Client: The target is 50S ribosomal protein L6 from Neoehrlichia: MSRIGSMPIIIPQNISVELLENNVTVSSSKGSSSFILNYGIECKIQDGKLFLINNKKLAKSKAMWGTYRSCINNLIQGYSQGFCAELEVKGVGYKVENYNDKSLLVSVGYSHGIIYSVPDDIDVKCVKSTQILINGISKERVSMLASEICSLRKYNVYKGKGIFIKGKVMRRKEINKKK

The starting nanobody is: EVQLVESGGGLVQPGGSLRLSCAASGRTSSLNHMAWFRQAPGQEREFVAGIRLSTTVLLYADSVRGRFTNSRDNSKNTLYLQMNSLRAEDTAVYYCAATRDKDPGGAFEPEYYDYWGQGTLVTVSS

Predicted structure:
Amino acid sequence: MSRIGSMPIIIPQNISVELLENNVTVSSSKGSSSFILNYGIECKIQDGKLFLINNKKLAKSKAMWGTYRSCINNLIQGYSQGFCAELEVKGVGYKVENYNDKSLLVSVGYSHGIIYSVPDDIDVKCVKSTQILINGISKERVSMLASEICSLRKYNVYKGKGIFIKGKVMRRKEINKKK
Amino acid sequence: EVQLVESGGGLVQPGGSLRLSCAASGRTSSLNHMAWFRQAPGQEREFVAGIRLSTTVLLYADSVRGRFTNSRDNSKNTLYLQMNSLRAEDTAVYYCAATRDKDPGGAFEPEYYDYWGQGTLVTVSS
Repeated sequence: MSRIGSMPIIIPQNISVELLENNVTVSSSKGSSSFILNYGIECKIQDGKLFLINNKKLAKSKAMWGTYRSCINNLIQGYSQGFCAELEVKGVGYKVENYNDKSLLVSVGYSHGIIYSVPDDIDVKCVKSTQILINGISKERVSMLASEICSLRKYNVYKGKGIFIKGKVMRRKEINKKK
Repeated sequence: EVQLVESGGGLVQPGGSLRLSCAASGRTSSLNHMAWFRQAPGQEREFVAGIRLSTTVLLYADSVRGRFTNSRDNSKNTLYLQMNSLRAEDTAVYYCAATRDKDPGGAFEPEYYDYWGQGTLVTVSS
């Protein structure tokens, strides 16, 4: 039965993947990250494609097969294209401004503006006064920061005011095509 | 149980500096957010600065931008507030607050925080 784990992952030309025993290392000019395979799951590279092979020896191997594939694919995409989340700010008087390279000035109904500063592995910027773009290598961290920025003023459907996520965290190319 | 103890308050001249400390003790391993609030006489508590412990994101009220710096000891649950270029309007009791809530909600409201310190008085006067 075909599963997510059985699907090959295409390795972009600017991405290096190194296999050492159970350790898979994904590298690019942006950095490197490693991932350890357990539960009898093996990794092979052939013709620029990465395959995960489930030797079906352990009870947990079926569940972990798809999980490992998704994790490795996210690492490859993060070091290749990166991940982006797009937020929208709605409401009269609500706005965002770029404060500096790592910070936003957010005005969303408090008695004062808020300086929101992010760690070095994440980039944020606003486009016009109503749109926030979050970029990073880690899909998980981009998604987490998107949720945190929305919490500065959660969108109120009845008032039509707040910050909300426009869709899911996407690869940067996919977002550019949609917008 | 979490206990928060502020220190470092005092009397300072306009343009001066103070460094506040908030030592967290007790069951601190699952704290997710810490912040400074302040309350001047006749006013409600207002957010000053905060930190999301999981992401290390720093938050500041616009009124203190460029003058106050929030920081945390890497090995401890001690939150610091470096206050520079102090003004008379910064006179207030400064409170440290913390929560275990993982929801990053509106951390600018006092109701978000479960644990509070006793406060430390900062007076900016010539």

Consultant: All structures and outcomes here are computed rather than measured, so real binding may differ.

Client: Numbering each chain sequentially, what does L58P in the binder's CDR2 do?

Consultant: It ranks worse than the starting design. Neither version has a reliable placement on the target, so contacts cannot explain the result. In general, proline restricts the backbone and removes an amide hydrogen that could form a hydrogen bond.

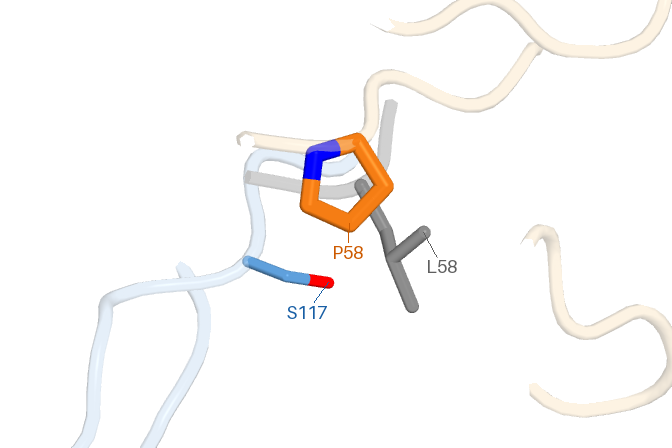
L58P near target S117, with the old side chain in gray, the new one in orange and the target in blue. Each close-up shows one of several predicted models, with close polar atoms joined by dashes; some don't hold up in repeat predictions, and the text doesn't count them.

Client: What about F108Y, in CDR3?

Consultant: The predicted effect is negative. The swap keeps the aromatic ring and adds a hydroxyl, but the binder's position remains too uncertain to say what that group meets.

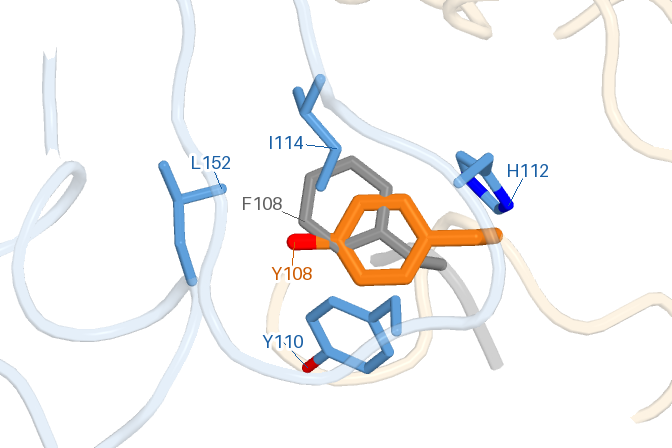
F108Y with target Y110, H112, I114 and L152.

Client: And F108D, at the same position?

Consultant: It is inferior to the start by the score, again without a dependable pose. Both replacements are more polar than phenylalanine, which may mean this position prefers a hydrophobic side chain.

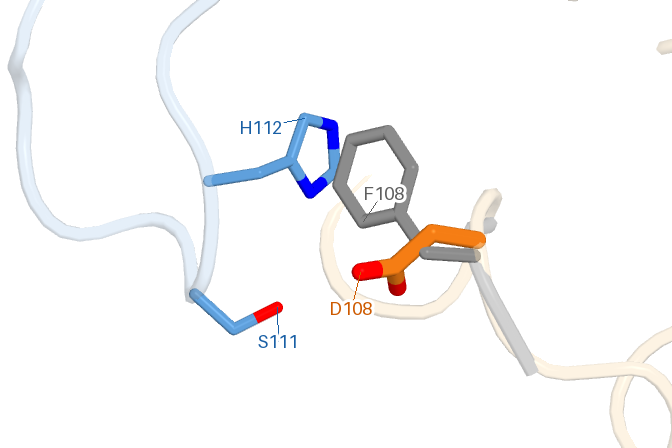
F108D near target S111 and H112, with the old binder laid onto the new pose.

Client: How does V57I in CDR2 fare?

Consultant: It is computed to be unfavorable. Isoleucine adds a carbon to an already branched side chain, but the docking is unresolved, so no particular contact can be blamed.

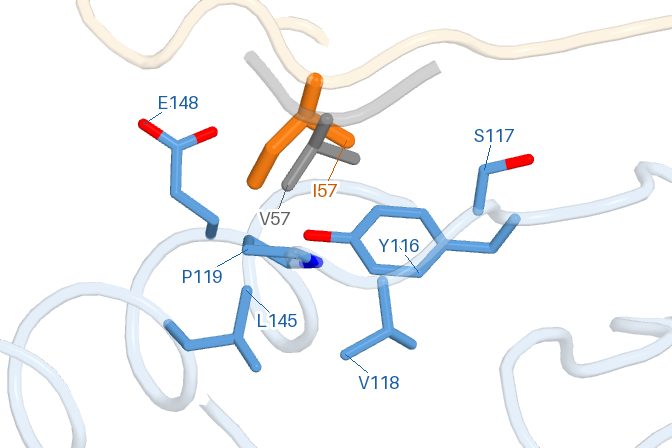
V57I with target Y116, V118, P119, L145 and E148.

Client: What happens with L58E in CDR2?

Consultant: This variant ranks worse, and the starting design remains the current lead. A negative charge replaces a hydrophobic group, with no trustworthy interface to show why that matters.

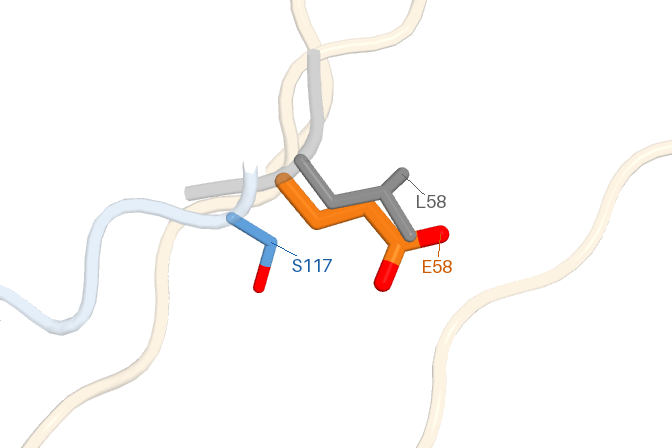
L58E beside target S117.

Client: What does P104V in CDR3 do?

Consultant: It ranks far better and becomes the current lead. Where the proline version has no settled pose, binder V104 rests against E148, S151 and L152 on a target helix. Valine's methyl groups suit the leucine and the carbon stretch of the glutamate. Removing proline also frees the backbone, so both packing and loop shape may contribute.

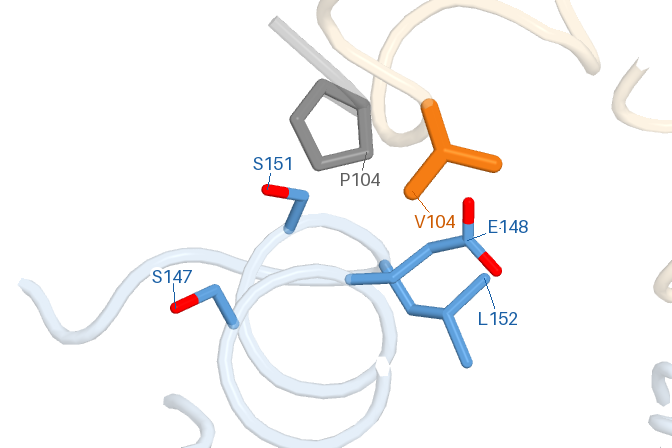
P104V with target S147, E148, S151 and L152.

Client: How about T56N and V57I together, in CDR2?

Consultant: The pair is inferior to the current lead by the score. Binder T56 grazes target P119, while N56 has no consistent partner. Binder V57 lies against target Y116, and I57 also reaches P119, L145 and E148. Meanwhile, binder T55 loses its packing on target L145 and its hydrogen bond to E148, and binder V104 parts from target L152. Those losses may outweigh the gains, though this variant cannot separate the swaps.

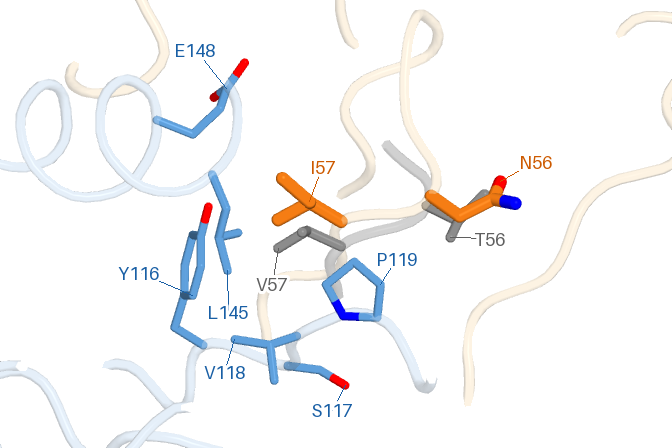
T56N and V57I with target Y116, P119, L145 and E148.

Client: And S54G, also in CDR2?

Consultant: The predicted effect is negative. Binder S54 brushes target R141, whereas G54 brushes E148, and the pose shifts. Hydrogen bonds appear from binder R52 to target S151 and from binder T56 to the backbone of target S117. However, R52 gives up its packing and salt bridge with target E148, and binder T55 leaves target L145. Glycine's flexibility may let the loop settle into a less useful arrangement.

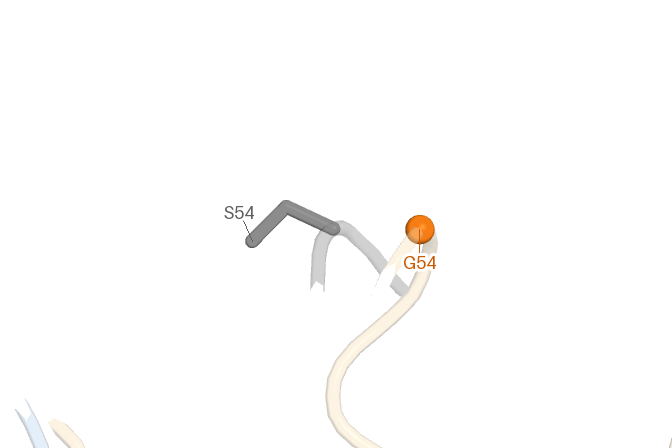
S54G with the old binder laid onto the new pose and no target residue near enough to draw.

Client: What comes of L31T, in CDR1?

Consultant: It is computed to be favorable and joins P104V in the current lead. Neither residue keeps steady contact with the target, so the interface does not explain the gain. A smaller, more polar side chain might help indirectly through loop shape.

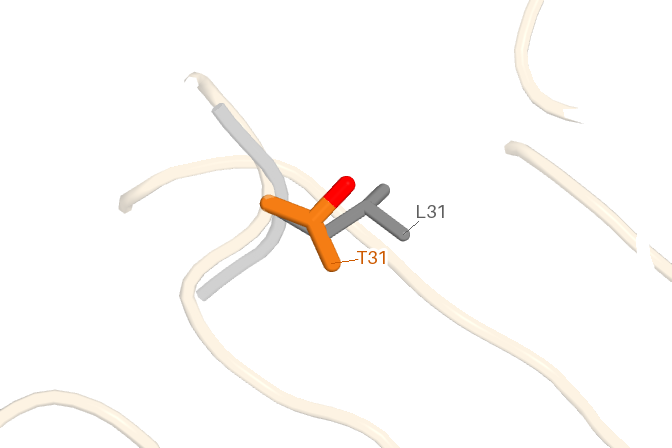
L31T, with no target residue close enough to show.

Client: How does V57I alone do on this background?

Consultant: It ranks far worse. Binder V57 touches target Y116, and I57 keeps that contact while extending to L145 and E148. My inference is that the extra bulk intrudes on a helix surface that neighboring binder residues already use. Touching more of the target need not mean fitting it better.

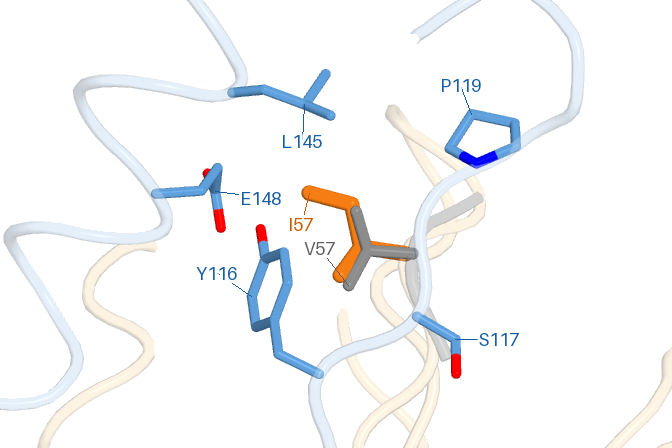
V57I with target Y116, S117, P119, L145 and E148.

Client: What about T55V in CDR2 with D103E in CDR3?

Consultant: The combination is superior by the score, and both swaps enter the current lead. Binder T55 meets target L145, while V55 covers M144, L145 and E148. Trading a hydroxyl for a methyl plausibly suits that largely hydrophobic patch. Binder E103, although longer than D103, keeps the same packing on target S151 and salt bridge with K154. Binder T56 also settles against target P119. The visible gains are in CDR2, but neither swap can be credited alone.

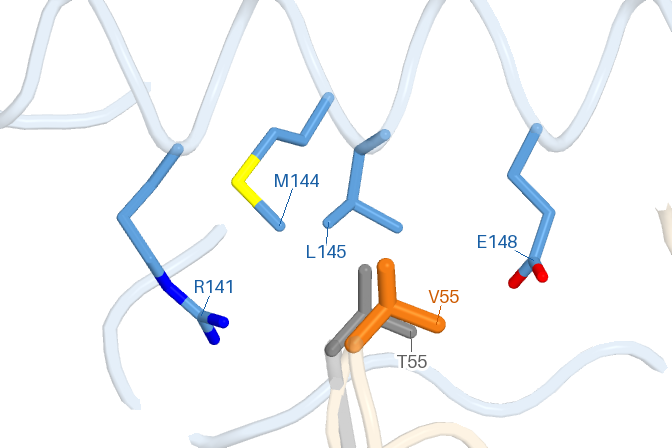
T55V with target R141, M144, L145 and E148.

Client: What is the effect of G106N in CDR3?

Consultant: It is computed to be strongly unfavorable. Binder G106 only skims target Y110, and N106 presses against it. In exchange, binder V55, T56 and E103 lose their packing on target L145, P119 and S151, respectively. A side chain here may nudge the binder out of place, or the loop may depend on glycine's backbone freedom.

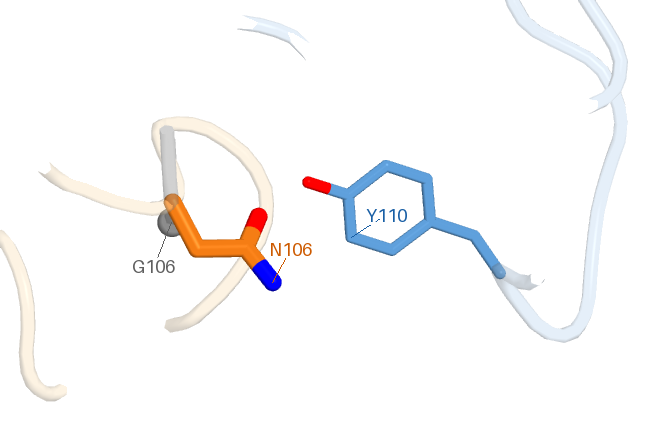
G106N beside target Y110.

Client: And V104F, in CDR3?

Consultant: The predicted effect is strongly negative. Binder V104 nestles against target E148, S151 and L152, with a backbone hydrogen bond to S151, whereas F104 retains only L152. Binder E103 loses its packing on target S151, and binder G105 its backbone hydrogen bond there. Binder T56 also leaves target P119, although binder L59 picks up target I114. The ring seems too large to let CDR3 lie close to the helix.

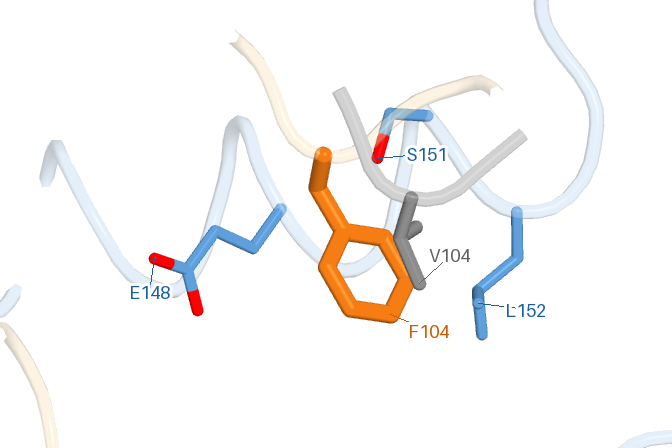
V104F with target E148, S151 and L152.

Client: What does T56N in CDR2 do by itself?

Consultant: It ranks about the same, so the current lead keeps threonine. Either small polar residue rests on target P119. Binder G105 gains a backbone hydrogen bond to target Y110 while binder V104 loses contact with target E148, changes that may roughly cancel.

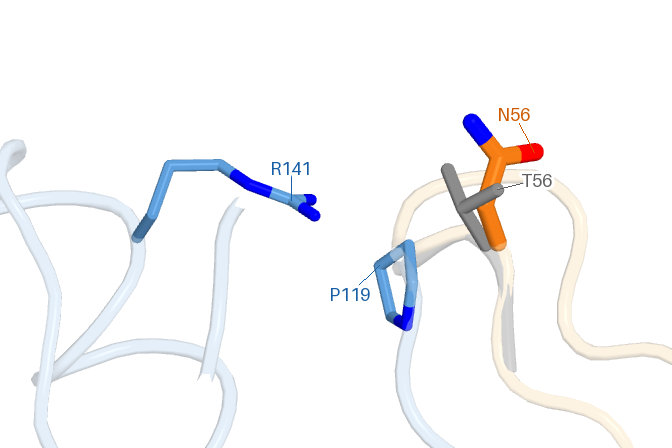
T56N with target P119 and R141.

Client: And T56N with V57I on the current lead?

Consultant: That variant ranks worse. Binder N56 now only grazes target P119, where T56 packs, and I57 reaches beyond target Y116 to V118 and L145. Binder G105 and V104 show the same gain and loss as with T56N alone. Since that swap is neutral by itself, isoleucine is the likely cause, consistent with every other variant containing it.

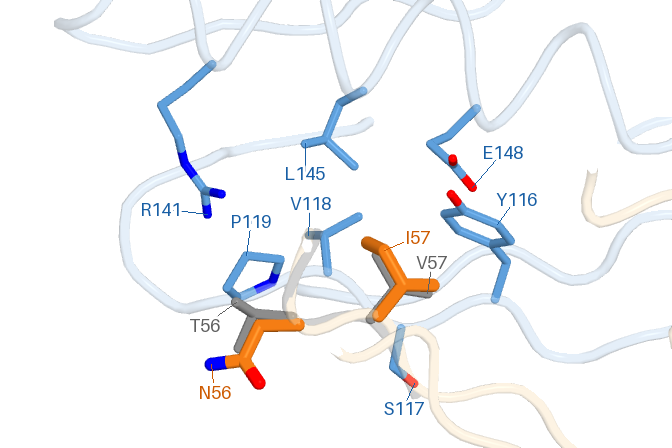
T56N and V57I with target Y116, V118, P119 and L145.

Client: Which design comes out best overall?

Consultant: The one carrying L31T, T55V, D103E and P104V, which ranks far better than the start and has a confidently predicted interface: EVQLVESGGGLVQPGGSLRLSCAASGRTSSTNHMAWFRQAPGQEREFVAGIRLSVTVLLYADSVRGRFTNSRDNSKNTLYLQMNSLRAEDTAVYYCAATRDKEVGGAFEPEYYDYWGQGTLVTVSS

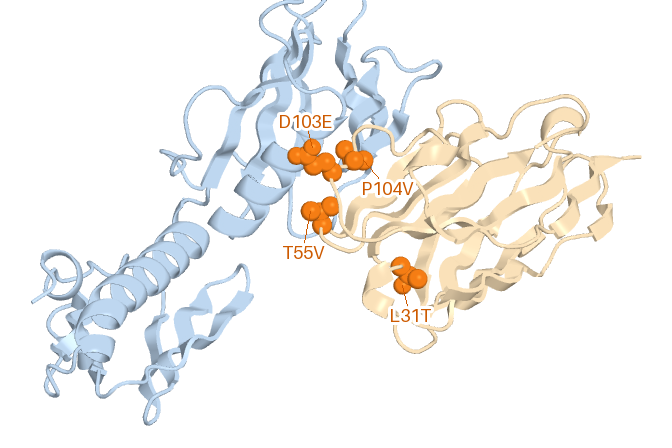
The whole final complex, with the target in pale blue, the binder in pale orange and the side chains that differ from the start as orange spheres.

Client: So what does this target want from a binder?

Consultant: The predictions favor engaging a strand and a helix together. Along the strand and its adjoining loop, binder L58, Y60 and D62 pair backbone to backbone with target S117, I115 and G113. Binder V57 and L59 lie against target Y116, and the binder's framework R65 against target Y99 and I115.

On the helix, they favor compact hydrophobic side chains: binder V55 on target M144 and L145, and especially binder V104 on target E148, S151 and L152. Complementary charges flank this packing, with binder R52 opposite target E148 and an acidic residue at binder 103 opposite target K154. Binder G105 bonds to the backbone of target S151, and binder F108 sets its ring against target Y110, I114 and L152.

Elsewhere in the binder, they favor threonine at 31 and accept threonine or asparagine at 56. They disfavor proline or phenylalanine at 104, isoleucine at 57, asparagine at 106 and glycine at 54. With less structural evidence, they also disfavor proline or glutamate at 58 and tyrosine or aspartate at 108. Above all, they favor side chains that fit without displacing their neighbors' contacts.